Client: The target is the fluoroacetyl-CoA-specific thioesterase-like domain-containing protein from Eremococcus coleocola, with this sequence: MKEIEKEFQVTPELSAAKMGSGQLEVLATPALIAMMENTAQDLLNGVLEAGQSSVGTQIQCNHLIASAIGSSIIVKARLIKEDQRFYSFELEAFDGENMIAKGSHQRAIINVEKFMAHL

The starting design is a 68-residue minibinder: GKSAEELIEEFLRRLKALKERAEREGWEEEDAMIQYEVAGVNYQYALAAHGNATVEVTKDKVTITISN

The two are predicted to dock like this:
């Protein structure tokens, strides 16, 4: 409940070369950030009511170590603060025993219909 | 793709439009701030192609940084 762990595969489509964030065949930073956001979102899914979702309102990530295509990435999200509709997380990602990234993230619980009406 | 300057200008136009709409439609402050912050994160992602980027939106100001 206060933390979650998810496993992701680095597919060729997630490379920096394919995503356009670099030229190398390594896990793209934006793809890793998406894995990290997805993991934090899943932690909150357990407390959402009907008609609710969550949206990211802050993200910071230090991508420290490159990962090869075909690697398995473990992302850990830990809830560190709840402030009404706002939830703050610590995020870590691992490739094997190596921590490849760490960061912070905030999400807000929203009513989907109202949020979409304000686009 | 778009330049960093073009993305920043686009973000500021988007933020201005959101603020004007929030006033016109009477959005509650917290709902409005969430829309501004989400826009900030979206443009932070877009700016990441140009370096390490942060976009922070608060009640008082907008801070955009890009570094390499």

Where does it sit?

Consultant: Its second helix lies across the target's strands, around V55 to I59, F86 and I110. Target helices flank the site, carrying I33 and E37 on one side and K114, F115 and H118 on the other. All structures and outcomes here come from computation, not measurement.

Client: What does I34P do, in the binder's second helix?

Consultant: Predicted affinity decreases. I34 nestles against the target's F86, A108, I110 and F115, whereas the proline variant cannot be placed reliably. Proline offers less hydrophobic surface and cannot donate a helical hydrogen bond, so both packing and helix probably suffer.

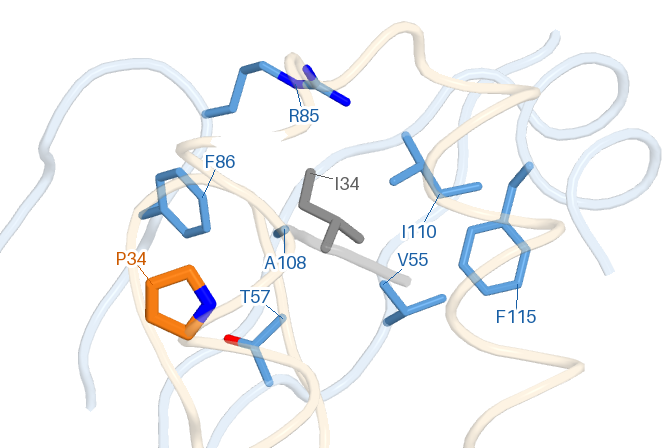
I34P laid onto the earlier design's pose, with the old side chain gray, the new one orange, and target residues including F86, A108, I110 and F115 blue. Dashes in these pictures mark polar contacts in a single prediction; only those that persist from model to model count as bonds in the text.

Client: And W27L, in the loop before that helix?

Consultant: It is predicted to be strongly deleterious. W27 rests against the target's H118 and hydrogen-bonds to it; with leucine, no dependable binding mode emerges. Leucine has neither the broad ring nor the NH group, which may explain the loss.

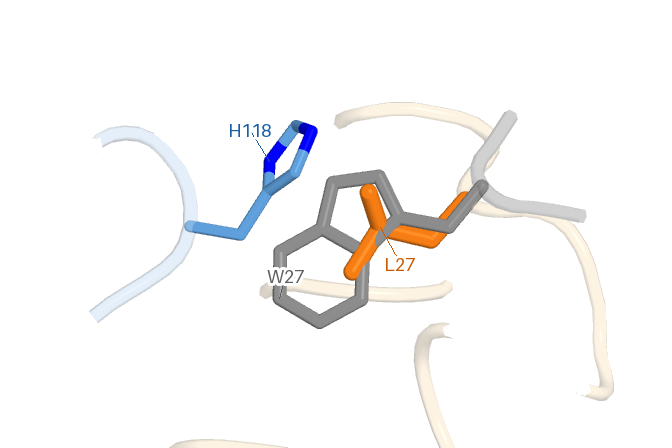
W27L beside the target's H118.

Client: What about E30Y, early in the second helix?

Consultant: Predicted affinity falls sharply. The binder's E30 forms a salt bridge with the target's R85 and touches F86. The tyrosine variant's position is uncertain, but a bulky neutral ring presumably cannot replace that charge pair.

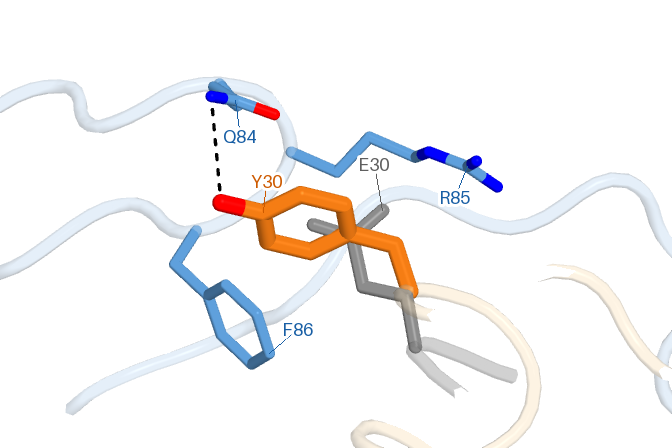
E30Y with the target's Q84, R85 and F86.

Client: How does A39L fare?

Consultant: The predicted effect is positive, so it is carried forward. Neither residue at this second-helix position keeps steady contact with the target, so contacts don't explain the gain. Leucine might improve the binder's own packing.

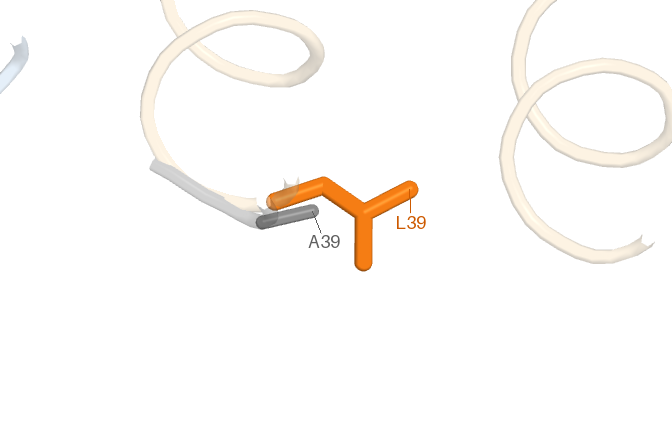
A39L, with no target residue close enough to draw.

Client: And D31E, on the same helix?

Consultant: That swap is predicted to be deleterious. D31 makes salt bridges with both R85 and K114 of the target. Glutamate keeps the first but merely touches K114. The charge is unchanged, so the extra methylene probably misplaces the carboxylate for pairing with both.

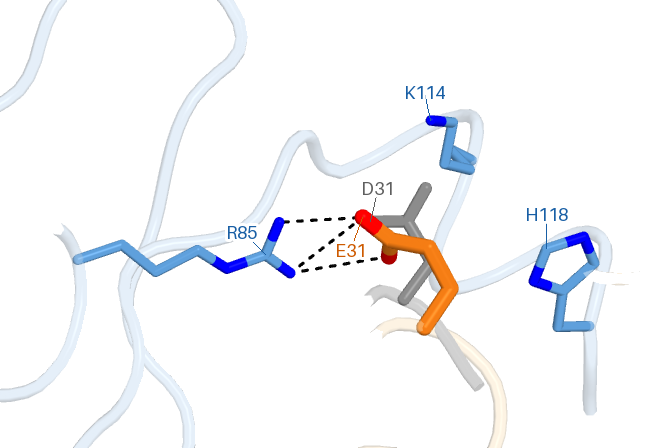
D31E with the target's R85, K114 and H118.

Client: What happens with Q44R, farther along?

Consultant: Predicted affinity decreases greatly. Q44 hydrogen-bonds to the backbone of the target's I59, and the arginine variant finds no convincing placement. A longer, charged side chain may not fit where the amide meets the strand.

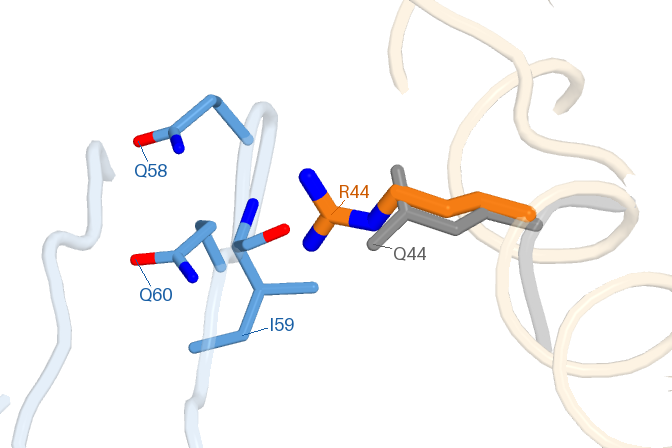
Q44R laid onto the earlier design's pose, near the target's Q58, I59 and Q60.

Client: What about K16E, in the first helix?

Consultant: It is predicted to be neutral, and K16 stays. Neither residue engages the target consistently, which is probably why reversing the charge matters so little.

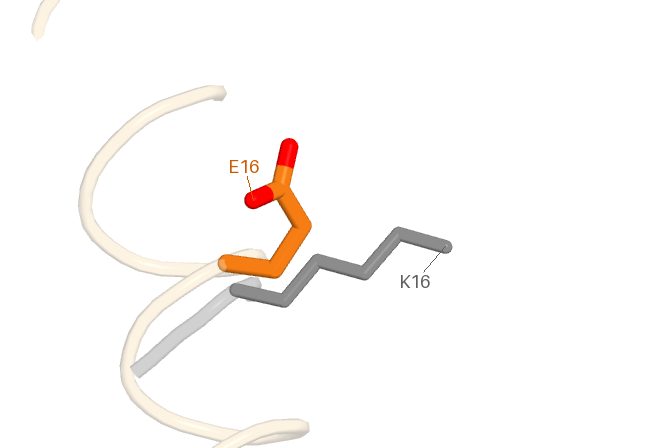
K16E, with no target residue near enough to show.

Client: And R21W, also in that helix?

Consultant: The predicted effect is negative. R21 touches the target's H118 and hydrogen-bonds to the backbone of A117, H118 and L119, where the chain ends. Tryptophan leans on H118 and L119 but makes none of those bonds, and the binder's Y45 also loses the target's I59. Arginine's several donors seem better suited to exposed backbone oxygens.

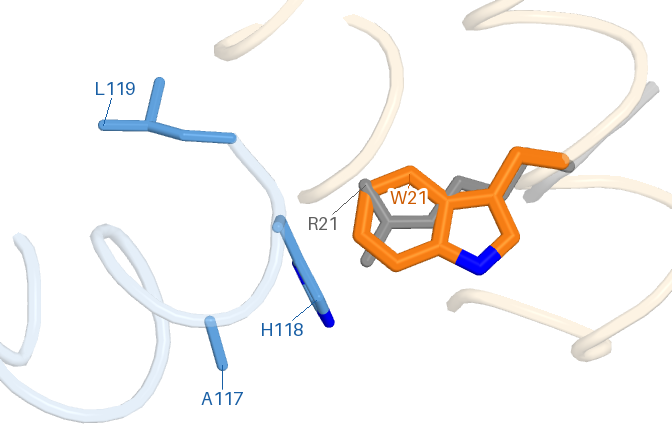
R21W with the target's A117, H118 and L119.

Client: What does V38P do?

Consultant: It is predicted to be severely deleterious. V38, midway along the second helix, fits against the target's V55 and F115. With proline, the complex cannot be modelled with confidence, plausibly because the helix distorts right over this hydrophobic patch.

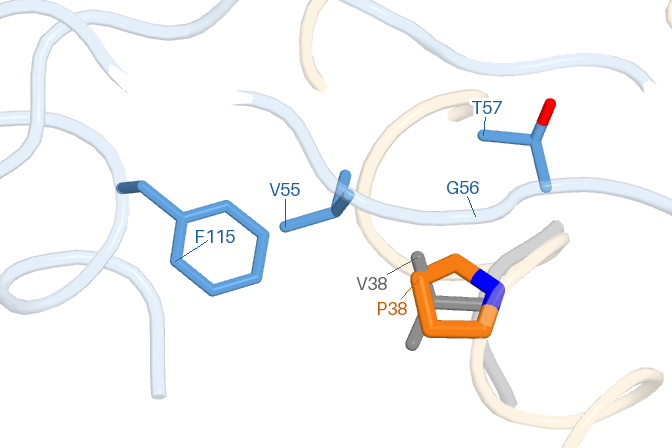
V38P with the target's V55, G56, T57 and F115.

Client: And Y45L, toward the end of that helix?

Consultant: Predicted affinity goes down. Y45 lies against the target's I33 and I59 and hydrogen-bonds to the target's E37. Leucine retains only I33, suggesting that a shorter, purely hydrophobic side chain leaves that glutamate without a partner.

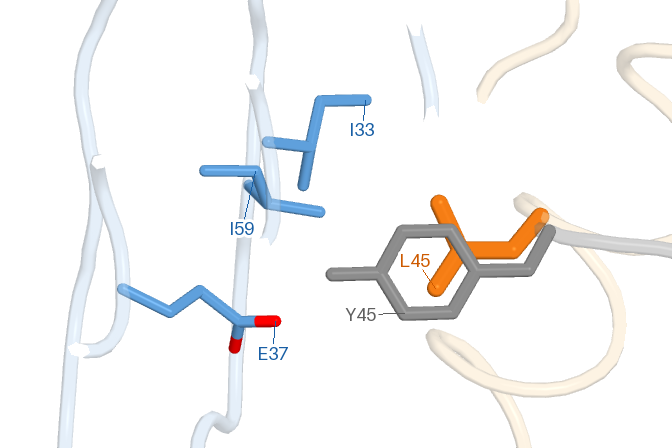
Y45L with the target's I33, E37 and I59.

Client: Suppose the step is E37Q+Y45K, both on the binder.

Consultant: The pair is predicted to be beneficial and joins A39L in the best design so far. The binder's Q37 touches the target's T57, as its glutamate did. K45 trades tyrosine's packing and hydrogen bond for a salt bridge with the target's E37, and the binder's I34 gains contact with the target's R85. The bridge is a plausible cause, but neither swap appears alone, so neither can take the credit.

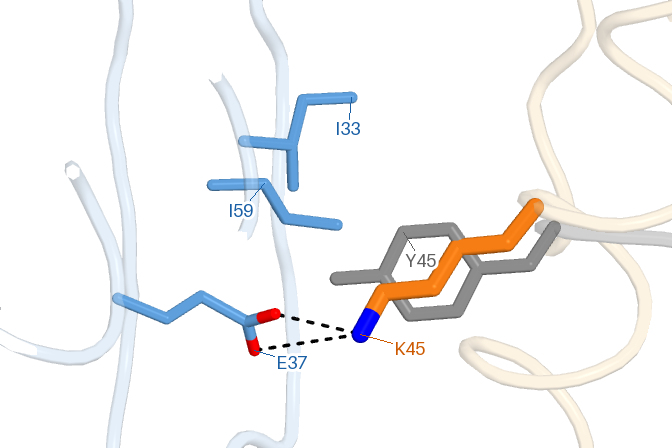
Y45K with the target's I33, E37 and I59.

Client: What about A48S, a helical turn farther on?

Consultant: Predicted affinity increases, and the swap is kept. Alanine has no lasting target contact, while serine reaches T29. The binder's I34, Q44 and K45 also gain packing against the target's T57, I59 and E37, respectively. No new hydrogen bond appears, so the benefit may come from snugger seating of the helix.

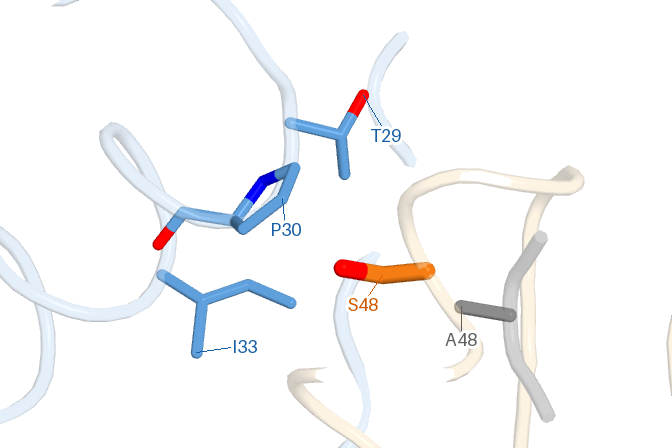
A48S with the target's T29, P30 and I33.

Client: How does Q35P fare, in the same helix?

Consultant: Its predicted effect is negative. Q35 hydrogen-bonds to the backbone of the target's F115 and lies against F115 and H118; proline only grazes them. The binder's R21 loses its bond to H118, and its E30 loses F86 and exchanges the R85 salt bridge for a backbone hydrogen bond. New packing by D31 and I34 on the target's K114 and F115 apparently cannot compensate.

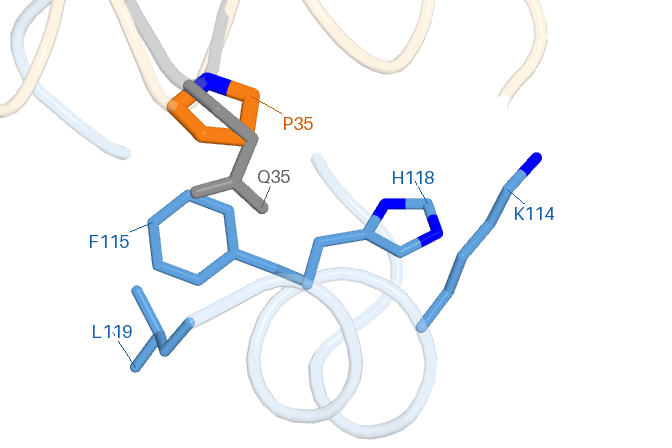
Q35P with the target's K114, F115, H118 and L119.

Client: And I34L?

Consultant: Predicted affinity declines. I34 now contacts the target's T57, R85, F86, A108 and I110, but leucine keeps only R85 and F86, and the binder's E30 loses F86. The binder's D31 gains the target's H118, and its N52 gains N62 and H63, seemingly without making up the difference. With proline also unfavorable, this spot appears to want isoleucine's branched shape as well as its hydrophobicity.

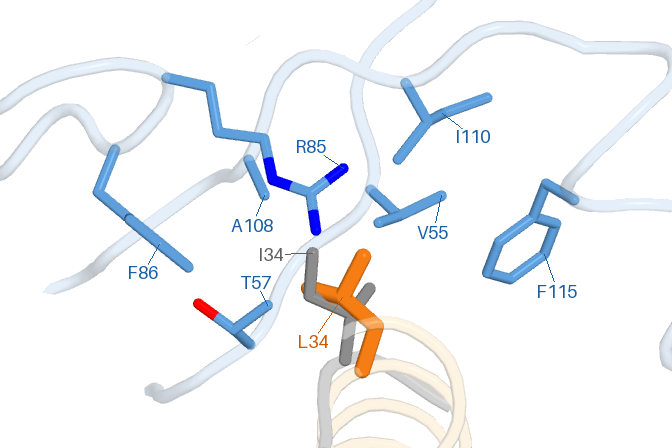
I34L with target residues including T57, R85, F86, A108 and I110.

Client: What about A49L, at the end of the second helix?

Consultant: This is predicted to be beneficial, and it is carried forward. Alanine touches only the target's S21, while leucine also reaches M19 and P30. Covering those nonpolar side chains likely outweighs the lost packing between the binder's Q44 and the target's I59.

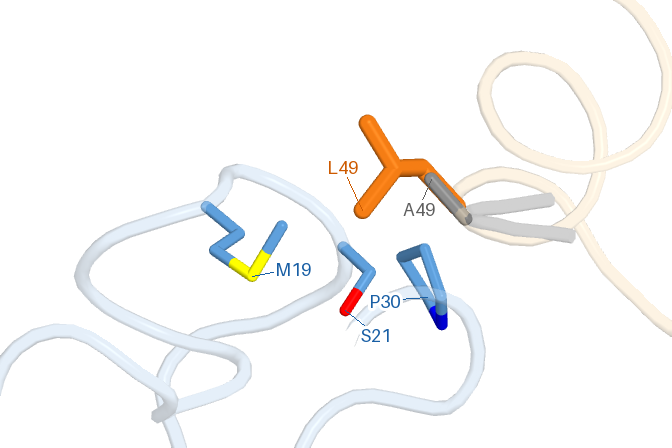
A49L with the target's M19, S21 and P30.

Client: And Q35P, now with L49 in place?

Consultant: Predicted affinity decreases again. Proline gives up glutamine's bond to the target's F115 and scarcely reaches F115 or H118. D31 and I34 gain the same packing as before, while the binder's R21 loses its H118 bond and its E30 loses R85. The repeat suggests that Q35 helps seat its neighbors, or that proline disturbs their helix.

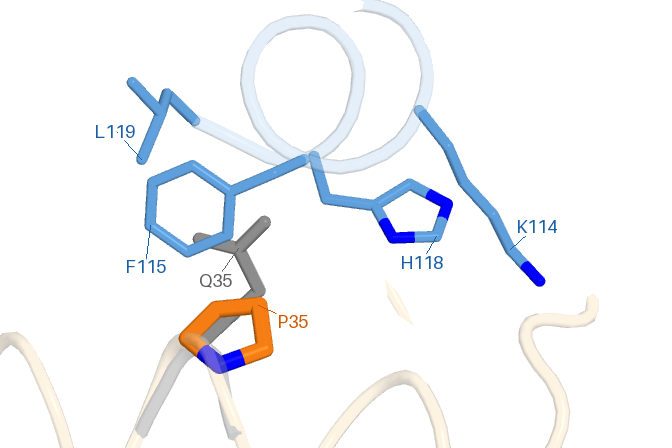
Q35P with the target's K114, F115, H118 and L119.

Client: Which design comes out best overall?

Consultant: The one carrying E37Q+A39L+Y45K+A48S+A49L, with a confidently modelled interface and predicted affinity far above that of the start: GKSAEELIEEFLRRLKALKERAEREGWEEEDAMIQYQVLGVNYQKALSLHGNATVEVTKDKVTITISN

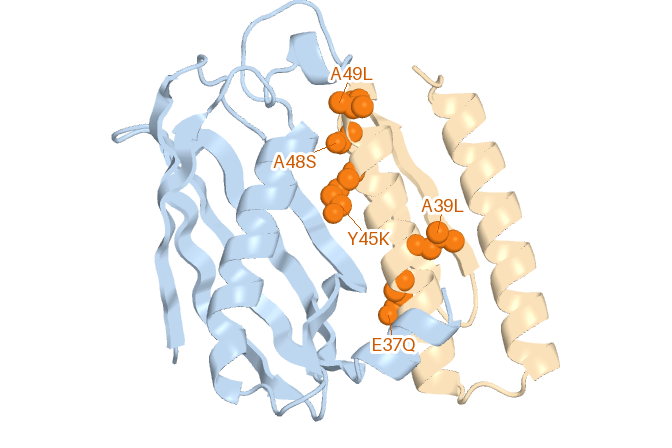
The final complex, with the target pale blue, the binder pale orange, and side chains that differ from the start as orange spheres.

Client: So what does this target want from a binder?

Consultant: The predictions favor an unbroken helix with a hydrophobic center: isoleucine at binder position 34 against the target's F86, A108 and I110, and valine at 38 against V55 and F115.

Around that center, they favor precisely sized polar groups. The binder's E30 and D31 pair with the target's R85, and D31 also with K114. Its R21, Q35 and Q44 hydrogen-bond to target backbone, while the broad ring of W27 covers the target's H118.

At the helix's far end, they favor a partner for the target's E37, here lysine at 45 introduced together with glutamine at binder position 37. Serine at 48 suits the target's T29, and leucine at 49 suits M19 and P30. Away from the interface, leucine is favored at 39.

They disfavor proline at 34, 35 or 38, leucine at 27, 34 or 45, aromatic rings at 21 or 30, and arginine at 44. Even the conservative D31E lowers predicted affinity, so length and shape appear to matter alongside charge.